# Reading a Binder Interface, One Change at a Time

The target is a DUF1772-domain-containing protein from Mortierellaceae. Every structure and every outcome below is computed; nothing here is measured in a lab.

Target sequence: MSLPHYFNSVFNGENFLLFTKSITIASMGIATGAGLSYNAMIMPALAKFAPSSSLAVMCETAFPAMSIQVSAIAVSVLGGSYIYYKTKNRFFLYSSFIMASILPYTAAFLIPINGPLFELNKTGRDDGTIGKKMAQWNRNQYGRVGLNALALFVSLFGALQVKVA

Starting binder sequence: MFGDMYDYFRERHSEDRYERYKDEIELIEELVEEAKKRGSDDAKFFVVITAVLLGFLNAEDPEDFEAVVDYILEVVKQLE

Computed backbone of the complex, before any changes:
Amino acid sequence: MSLPHYFNSVFNGENFLLFTKSITIASMGIATGAGLSYNAMIMPALAKFAPSSSLAVMCETAFPAMSIQVSAIAVSVLGGSYIYYKTKNRFFLYSSFIMASILPYTAAFLIPINGPLFELNKTGRDDGTIGKKMAQWNRNQYGRVGLNALALFVSLFGALQVKVA
Amino acid sequence: MFGDMYDYFRERHSEDRYERYKDEIELIEELVEEAKKRGSDDAKFFVVITAVLLGFLNAEDPEDFEAVVDYILEVVKQLE
């Protein structure tokens, strides 16, 4: 079966829309879970080790975590907007806006902490603030997880077609 | 500074990683041609989403993100 026949046999009309809703919602769920793993598992575990070692681990996870979050934002914003375009389901448009808002939230509340932490890791200097900065980061990370989770629930509400006045 | 994604990977990453990323670009270009033949919005959207996923999940550092965005925009332009 050639590539054109795969398009015809797998993705037609209503099935492709279901697929698009599925990946849009799944991307929000993946980002919520990945982000929450910092709050609930990774950062609390790191707090039990020497600050310089904990910071090194945190910095090594930073880019993979950012790749997951950026992918989720791109997929959900594009997917949610496309679903709105095709069906006029406003909840997918709302979830797109919520996911897009993660970018300014990150710039305002996480990047200002990230910069100093990367510098401390790079220089190897422990000025005594690493633990405090990592804890503040984890508190602000809850807000980012909250935005991911809100977008997820808004899109689920829209997808399950619950009629609310 | 973020020139062609091929050049960036060649300068910063191993040859095997460049080869994998090259294969993904070739796949996207093949999908672009197929979507243009179909002309449907669904086919075009599928290609864009595939490029987004392959681009951002394979990026190794923040500088790659700019190259990925540029490539996605080129893909969108080719689908017009």
């Amino acid at each position: 079966m050639s590539l054109p026949h795969y398009f015809n046999s797998v993705f037609n009309g209503e099935n492709f829309l279901l697929f698009t809703k599925s990946i849009t919602i799944a991307s929000m769920g993946i980002a919520t879970g990945a982000g929450l793993s910092y709050n609930a598992m990774i950062m609390p575990a790191l707090a039990k080790f020497a600050p310089s070692s904990s910071l090194a681990v945190m910095c090594e996870t930073a880019f993979p975590a950012m790749s997951i979050q950026v992918s989720a934002i791109a997929v959900s914003v594009l997917g949610g907007s496309y679903i709105y375009y095709k069906t006029k389901n406003r909840f997918f448009l709302y979830s797109s806006f919520i996911m897009a808002s993660i970018l300014p939230y990150t710039a305002a509340f996480l990047i200002p902490i990230n910069g100093p932490l990367f510098e401390l890791n790079k220089t190897g200097r422990d000025d005594g603030t690493i633990g405090k900065k990592m804890a503040q980061w984890n508190r602000n990370q809850y807000g980012r997880v909250g935005l991911n989770a809100l977008a997820l629930f808004v899109s689920l509400f829209g997808a399950l077609q619950v009629k609310v006045a | 500074m973020f020139g062609d994604m091929y050049d960036y990977f060649r300068e910063r990453h191993s040859e095997d990683r460049y080869e994998r990323y090259k294969d993904e670009i070739e796949l996207i270009e093949e999908l672009v041609e197929e979507a243009k033949k179909r002309g449907s919005d669904d086919a075009k959207f599928f290609v864009v989403i595939t490029a987004v996923l392959l681009g951002f999940l394979n990026a190794e550092d923040p500088e790659d993100f700019e190259a990925v965005v540029d490539y996605i925009l080129e893909v969108v332009k080719q689908l017009e």

## 1. Asp41 to Met, Phe45 to Val, Glu60 to Asp, Phe65 to Asn

On the binder's helix 3, Asp41 packs on target Tyr82, hydrogen-bonds to it through its backbone, and also hydrogen-bonds to target Tyr85. Phe45 covers target Phe16, Thr20, Leu78, Gly79 and Tyr82. Glu60, in a loop, grazes target Phe63, while Phe65 on helix 4 packs on target Phe63, Met66, Ser67 and Val70. Is this set a neutral change as far as binding goes?

Result: No, it's detrimental, and the predicted loss is large. The model finds no reliable placement for the mutant, so its new contacts are unknown. Putting polar Asn among nonpolar neighbors may contribute, but four changes share the blame. The baseline stays.

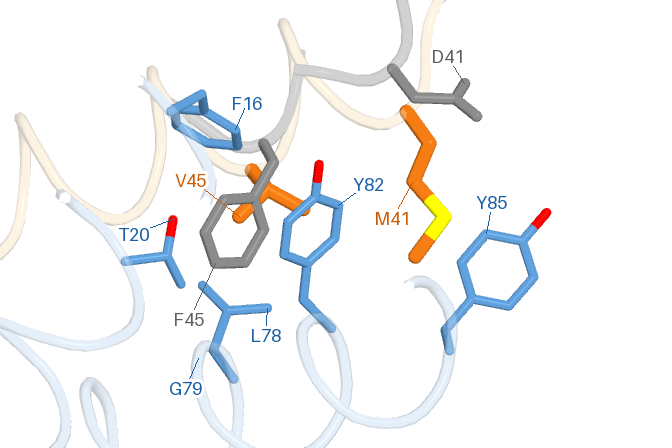
Close-up of Phe45 to Val and Asp41 to Met, with the old side chains gray, the new ones orange, and target residues Phe16, Thr20, Leu78, Gly79, Tyr82 and Tyr85 blue. Throughout, dashed lines are the polar contacts of just the one model drawn; the text counts only contacts that most of the models share.

## 2. Asp41 to Trp, Phe65 to Asn

The same two binder positions, 41 and 65, start from the contacts just described. This time Asp41 becomes a large aromatic residue. Weaker or stronger: the binder with this pair?

Result: Weaker, by a wide predicted margin. Again no trustworthy pose emerges. Trp lacks Asp's charge and is far bulkier, which may not suit the spot by target Tyr82 and Tyr85, though Asn65 could be equally at fault. The baseline stays.

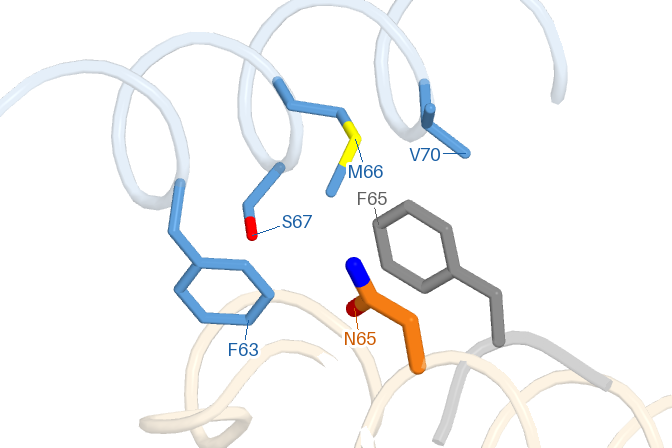
Close-up of Phe65 to Asn, with target residues Phe63, Met66, Ser67 and Val70.

## 3. Asp42 to Leu, Phe65 to Leu

Asp42, on the binder's helix 3, forms a salt bridge with target Lys86, hydrogen-bonds to target Tyr82 through both backbone and side chain, and packs on target Phe16. Phe65 keeps its role on helix 4. After both changes, does the binder bind the target more or less avidly?

Result: Less avidly, it seems, and the predicted drop is large. The pose is too uncertain to read new contacts. Leu carries no charge, so it cannot pair with Lys86; that is a likely part of the loss, but the change at Phe65 is not separated from it. The baseline stays.

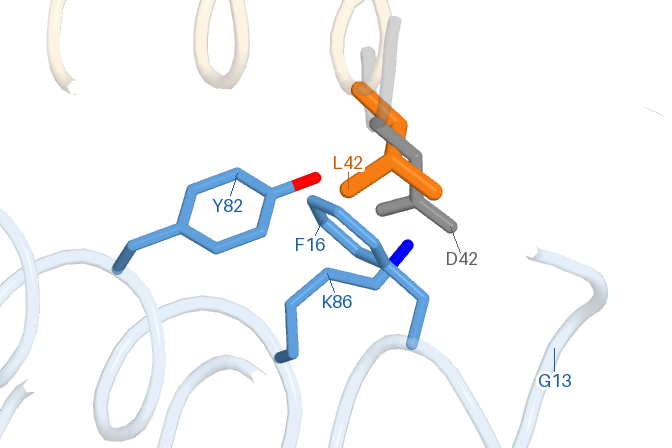
Close-up of Asp42 to Leu, with the mutant laid onto the earlier design's pose and target residues Gly13, Phe16, Tyr82 and Lys86.

## 4. Val52 to Ala

Val52 sits on the binder's helix 3 and packs on target Ala74. The change trims it to a smaller nonpolar side chain. Up, down, or flat: predicted binding after Val52 to Ala?

Result: Up, plainly. Ala52 only grazes target Ala74 and Leu78, while the binder's Phe56 gains a backbone hydrogen bond to target Ser67. The smaller side chain may relieve crowding here. Ala52 joins the baseline.

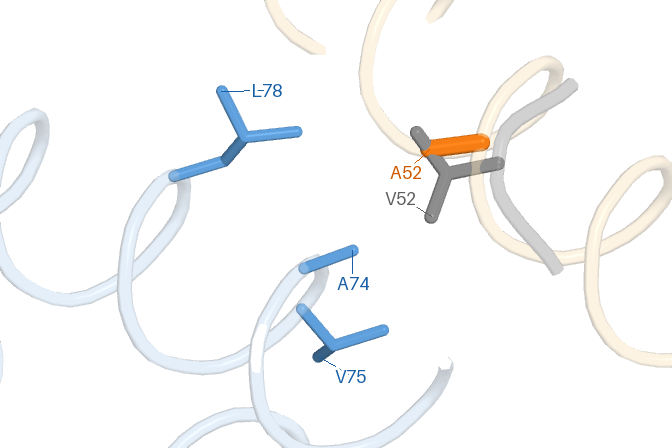
Close-up of Val52 to Ala, with target residues Ala74, Val75 and Leu78.

## 5. Asp16 to Glu, Lys22 to Arg, Asp41 to Glu, Ile49 to Leu

Asp16 and Lys22, on the binder's helix 2, have no steady target contact. On helix 3, Asp41 hydrogen-bonds to target Tyr82 (through its backbone) and Tyr85, and Ile49 packs on target Val75. I'm tempted to drop this mutant from the panel. Would that mean missing a better binder?

Result: No, drop it; predicted binding declines sharply. Glu41 keeps the Tyr85 bond but loses the one to Tyr82. Leu49 adds target Leu78 to Val75, and the binder's Phe45 loses target Gly79. Glu has Asp's charge but is longer, which may upset the fit at position 41. The baseline stays.

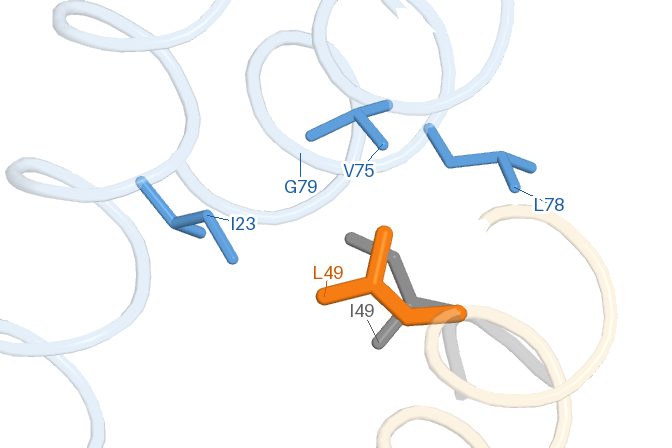
Close-up of Ile49 to Leu, with target residues Ile23, Val75, Leu78 and Gly79.

## 6. Glu34 to Asp, Phe46 to Met, Asp61 to Thr, Phe65 to Met

Glu34, on the binder's helix 2, packs on target Pro4 and Phe7. Phe46, on helix 3, nestles among target Tyr6, Phe7, Val10, Phe11, Phe16 and Phe19. Asp61, in a loop, grazes target Phe63, and Phe65 packs as before. Is this set a neutral change as far as binding goes?

Result: No, it's detrimental, with a large predicted loss and no dependable pose. Met is nonpolar but not aromatic, so it may be a poorer partner for the aromatic cluster around position 46. The other three changes cannot be ruled out. The baseline stays.

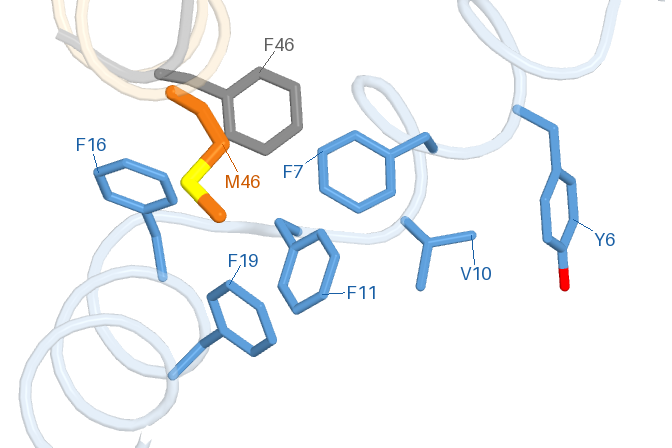
Close-up of Phe46 to Met, with target residues Tyr6, Phe7, Val10, Phe11, Phe16 and Phe19.

## 7. Glu80 to Ala

Glu80 is the binder's last residue and has no steady contact with the target. The change removes its side-chain charge. Weaker or stronger: the binder with Glu80 to Ala?

Result: Weaker, according to the prediction, though not drastically. Ala80 has no steady target contact either, so the contacts offer no explanation. The baseline stays.

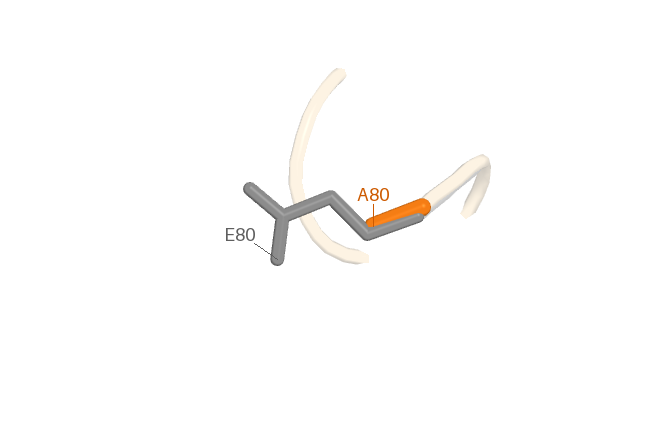
Close-up of Glu80 to Ala, where no target residue is close enough to be drawn.

## 8. Arg38 to Asn

Arg38, on the binder's helix 2, packs on target Phe7 and hydrogen-bonds to target Asn8 and to the backbone of target Pro4. Asn is shorter and uncharged. After Arg38 to Asn, does the binder bind the target more or less avidly?

Result: Apparently neither; predicted binding looks unchanged. Asn38 keeps only the bond to target Asn8. Nearby, the binder's Leu31 loses target Phe7, while Asp42 and Ala43 trade target Phe11 for Phe7. Those new contacts may offset the lost ones. The baseline stays, with Arg38.

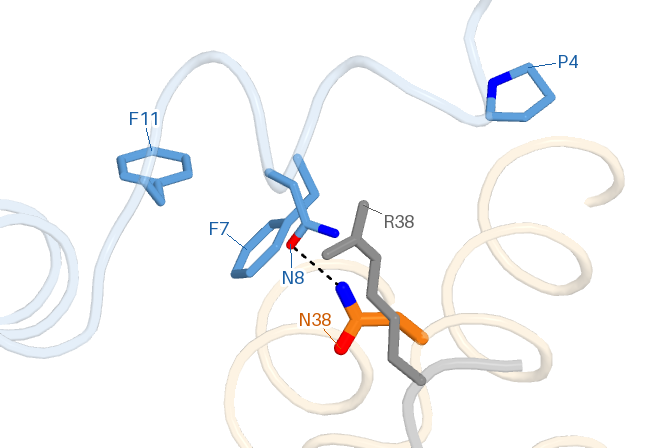
Close-up of Arg38 to Asn, with target residues Pro4, Phe7, Asn8 and Phe11.

## 9. Tyr6 to Glu, Glu29 to Asp, Arg38 to Asn, Pro62 to Phe

Tyr6 (helix 1) and Glu29 (helix 2) have no steady target contact. Arg38 has the contacts just described, and the binder's Pro62, on helix 4, packs on target Phe63. Up, down, or flat: predicted binding after all four?

Result: Up, plainly. Asn38 again keeps its bond to target Asn8, and Phe62 packs on target Met66. A large aromatic side chain may suit this nonpolar patch better than Pro, but the gain belongs to the set. All four changes join the baseline.

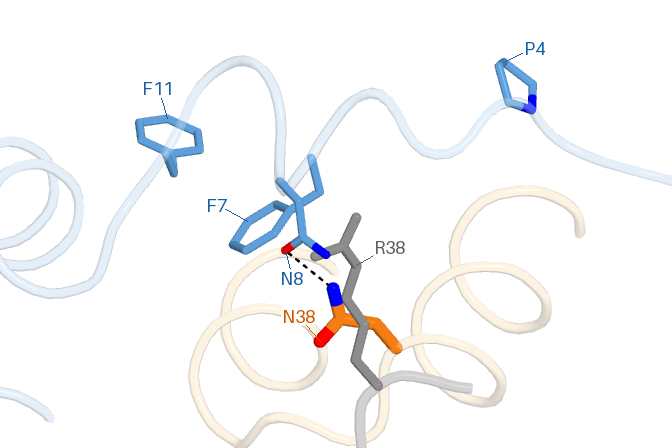
Close-up of Arg38 to Asn within this set, with target residues Pro4, Phe7, Asn8 and Phe11.

## 10. Phe9 to Val, Lys37 to Arg, Ala43 to Gly, Ile49 to Met

Phe9, on the binder's helix 1, packs on target Phe63 and Phe118. Lys37 (helix 2) has no steady contact. On helix 3, Ala43 packs on target Phe7 and Ile49 on target Val75. I'm tempted to drop this mutant. Would that mean missing a better binder?

Result: No, drop it; predicted binding falls sharply. Val9 loses both its contacts, and Gly43 merely grazes Phe7. Met49 adds target Leu78, but binder residues Asn38, Asp41 and Leu57 lose hydrogen bonds to target Asn8, Tyr82 and Ser71. Val's smaller size may explain the loss at position 9. The baseline stays.

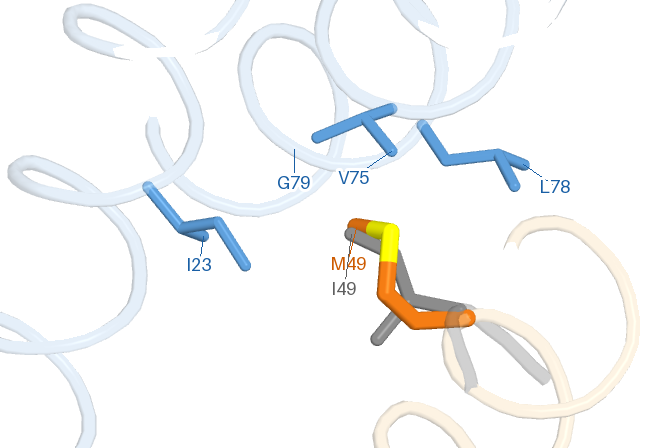
Close-up of Ile49 to Met, with target residues Ile23, Val75, Leu78 and Gly79.

## 11. Leu53 to Gly

Leu53, on the binder's helix 3, packs on target Val75. Gly removes the side chain entirely. Is Leu53 to Gly a neutral change as far as binding goes?

Result: Yes, neutral, by prediction. Gly53 makes a backbone hydrogen bond to target Ser71, and the binder's Ile49 and Leu57 pick up target Leu78 and Ile68. Against that, Asp41 loses its bonds to target Tyr82 and Tyr85, and Phe45 loses Thr20. Gains and losses may roughly cancel. The baseline stays.

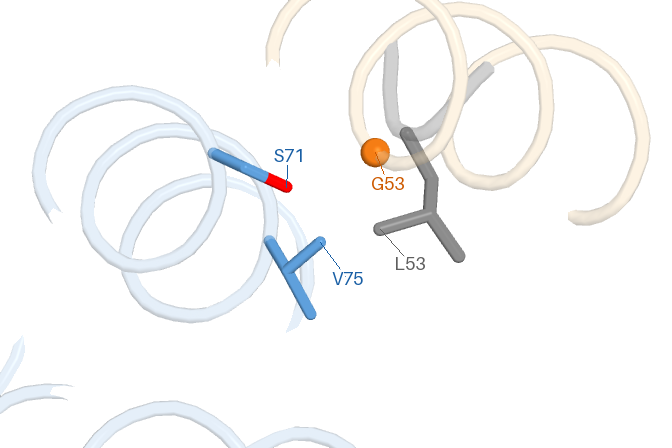
Close-up of Leu53 to Gly, with target residues Ser71 and Val75.

## 12. Met1 to Ser, Tyr8 to Met, Glu11 to Ala, Ser40 to Thr

Tyr8, on the binder's helix 1, hydrogen-bonds to target Glu60 and packs on target Phe118. Met1 and Ser40, in loops, and Glu11, on helix 1, have no steady contact. Weaker or stronger: the binder with these four?

Result: Neither, as far as the model can tell. Met8 loses both of Tyr8's contacts, and the binder's Leu57 loses its backbone bond to target Ser71. Tyr8's contacts may simply matter little. The baseline stays.

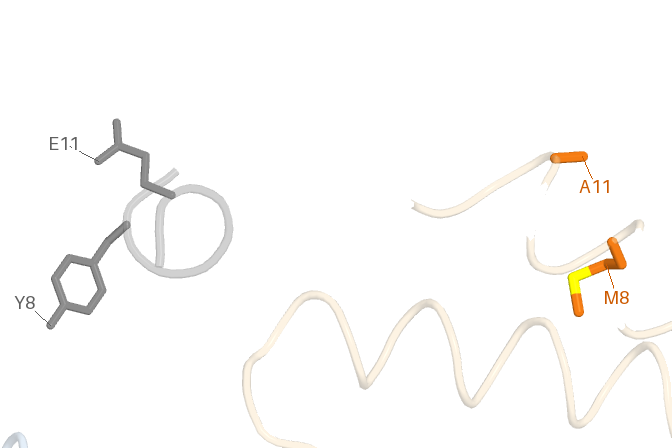
Close-up of Tyr8 to Met and Glu11 to Ala, with the old binder laid onto the new pose and no target residue close enough to be drawn.

## 13. Phe62 to His

Phe62, on the binder's helix 4, packs on target Met66. His keeps a ring but is more polar. After Phe62 to His, does the binder bind the target more or less avidly?

Result: Less avidly, it seems, with a large predicted drop from this one change. His62 only grazes target Phe63 and Met66, and the binder's Ala59 loses Phe63. The added polarity probably suits this nonpolar patch poorly. The baseline stays.

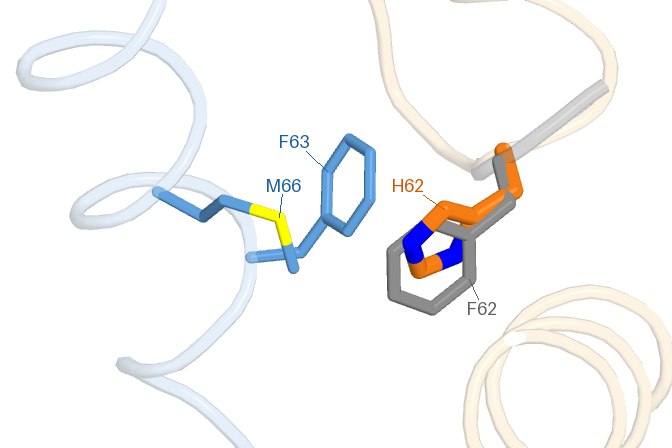
Close-up of Phe62 to His, with target residues Phe63 and Met66.

## 14. Ile49 to Leu, Phe65 to Met

Ile49, on the binder's helix 3, packs on target Val75. Phe65, on helix 4, packs on target Phe63, Met66, Ser67 and Val70. Both replacements are nonpolar. Up, down, or flat: predicted binding after the pair?

Result: Up, plainly. Leu49 still packs on Val75, while Met65 keeps only target Met66 and Val70; the binder's Ala59 loses Phe63. Fewer contacts do not explain a gain, and neither change is tested alone. Both join the baseline.

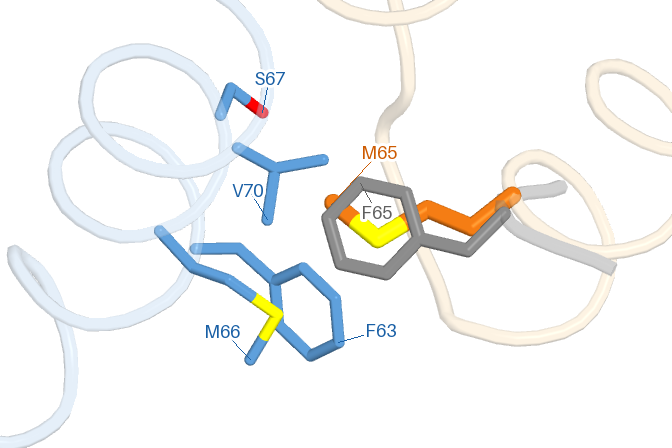
Close-up of Phe65 to Met, with target residues Phe63, Met66, Ser67 and Val70.

## 15. Glu34 to Thr, Lys37 to Leu, Leu53 to Met, Phe62 to Ser

Glu34, on the binder's helix 2, packs on target Pro4 and Tyr6 and hydrogen-bonds to the backbone of target Tyr6 and Phe7. Lys37 grazes Pro4. Leu53 (helix 3) packs on target Val75, and Phe62 (helix 4) on target Phe63 and Met66. I'm tempted to drop this mutant. Would that mean missing a better binder?

Result: No, drop it; predicted binding declines sharply. Thr34 packs on target Leu3 and Pro4 but loses the hydrogen bonds. Leu37 has no steady contact, Met53 adds target Ile23, and Ser62 barely reaches Phe63. The binder's Glu30 gains Leu3. Small, polar Ser is a likely weak point, though not an isolated one. The baseline stays.

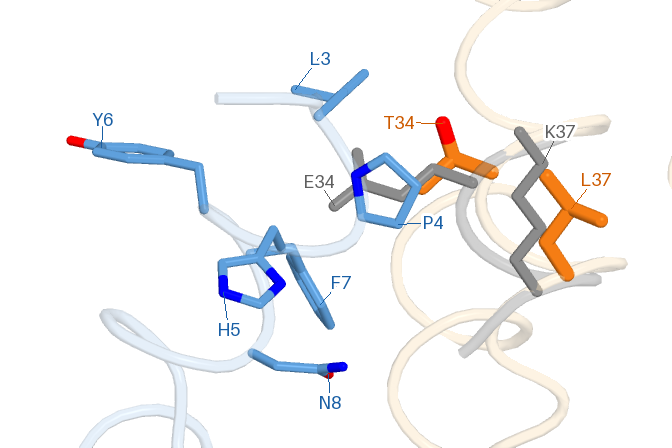
Close-up of Glu34 to Thr and Lys37 to Leu, with target residues Leu3, Pro4, His5, Tyr6, Phe7 and Asn8.

## 16. Val47 to Thr, Glu80 to Ala

Val47, on the binder's helix 3, and Glu80, at the chain's end, both lack steady target contact. Is this pair a neutral change as far as binding goes?

Result: Yes, neutral, by prediction. Neither new residue gains a steady contact, though the binder's Asp41 now packs on target Tyr82 and Phe45 on Gly79. Those additions bring no visible benefit, and the contacts do not show why Ala80 costs nothing here. The baseline stays.

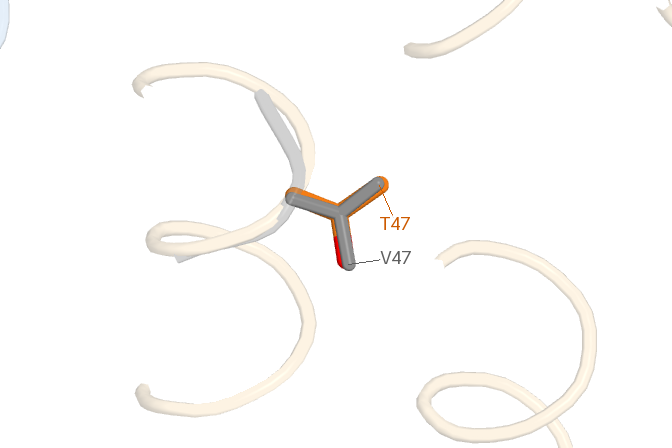
Close-up of Val47 to Thr, where no target residue is close enough to be drawn.

## 17. Tyr8 to Met, Ile28 to Val, Glu60 to Arg, Val69 to Leu

The binder's Tyr8 (helix 1), Ile28 (helix 2) and Val69 (helix 4) have no steady target contact in the current baseline. Glu60, in a loop, grazes target Phe63. Weaker or stronger: the binder with these four?

Result: Weaker, by prediction. Arg60 still only grazes Phe63, and the other three remain without steady contact. Nothing in the contacts accounts for the loss. The baseline stays.

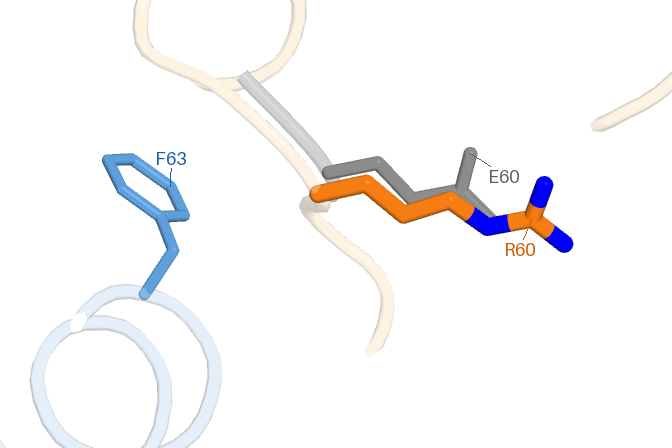
Close-up of Glu60 to Arg, with target residue Phe63.

## 18. Gly3 to Asp, Glu60 to Arg

Gly3, in a loop near the binder's start, has no steady target contact; Glu60 again grazes target Phe63. After both changes, does the binder bind the target more or less avidly?

Result: Less avidly, it seems. Asp3 touches nothing steadily, and Arg60 still grazes Phe63. The binder's Glu30 gains target Leu3, and Leu31 and Ala35 gain Phe7, while Asp42 loses Phe7. More gains than losses, yet a worse prediction: the contacts do not explain it. The baseline stays.

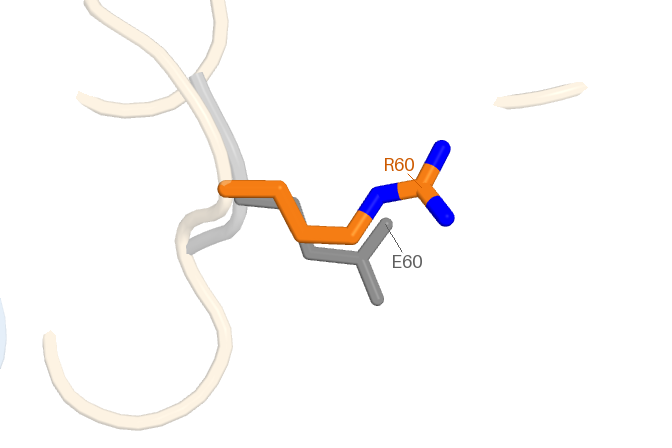
Close-up of Glu60 to Arg alongside Gly3 to Asp, where no target residue is close enough to be drawn.

## The final design

The best design is the mutant from section 14. Relative to the start it carries Tyr6 to Glu, Glu29 to Asp, Arg38 to Asn, Ile49 to Leu, Val52 to Ala, Pro62 to Phe and Phe65 to Met. Its predicted improvement over the start is large, and the model is confident of its interface.

Final binder sequence: MFGDMEDYFRERHSEDRYERYKDEIELIDELVEEAKKNGSDDAKFFVVLTAALLGFLNAEDFEDMEAVVDYILEVVKQLE

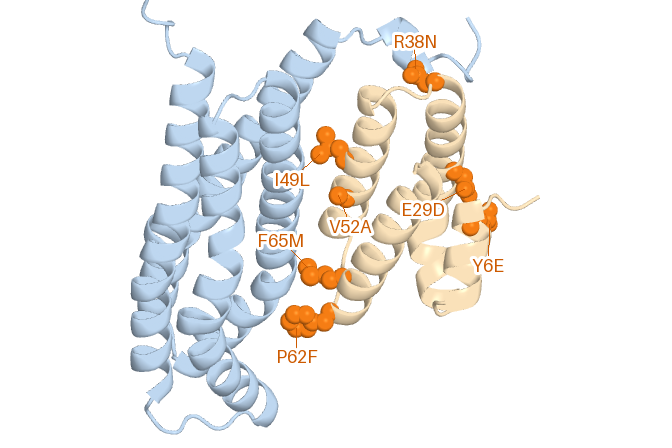
The whole final complex, with the target pale blue, the binder pale orange, and the side chains that differ from the start shown as orange spheres.

## What this target wants from a binder

The predictions favor a mostly nonpolar helix 3 with acidic residues at its beginning. Asp42 pairs with target Lys86 and bonds to Tyr82, and its one replacement, Leu, comes with a large loss. Asp41 also looks worth keeping: Met, Trp and Glu all appear in much weaker mutants, though always with other changes, and the Leu53 to Gly mutant loses Asp41's bonds at no predicted cost.

Further along, Phe45 and Phe46 fill aromatic and nonpolar surroundings, and the mutants that shrink or replace them do badly, again in company. Position 49 wants a nonpolar side chain; Leu appears in both a better and a worse mutant, so it is not decisive alone. Position 52 favors small Ala, and position 53 tolerates even Gly.

On helix 4, position 62 calls for a large nonpolar side chain such as Phe. His alone is costly, and Ser appears in another poor mutant. Position 65 accepts Met in the best design, while polar Asn appears only in much weaker ones.

On helix 2, Glu34 is worth keeping for its bonds to the target's backbone, with the caution that its replacements are never tested alone. Asn38 is enough to hold target Asn8.

The predictions advise against polar side chains facing target Phe63 and Met66, and against losing the charge at Asp42. They also urge care away from the interface: Arg60 appears in two weaker mutants, and Ala80 is worse alone but neutral beside Thr47, for reasons the contacts do not reveal.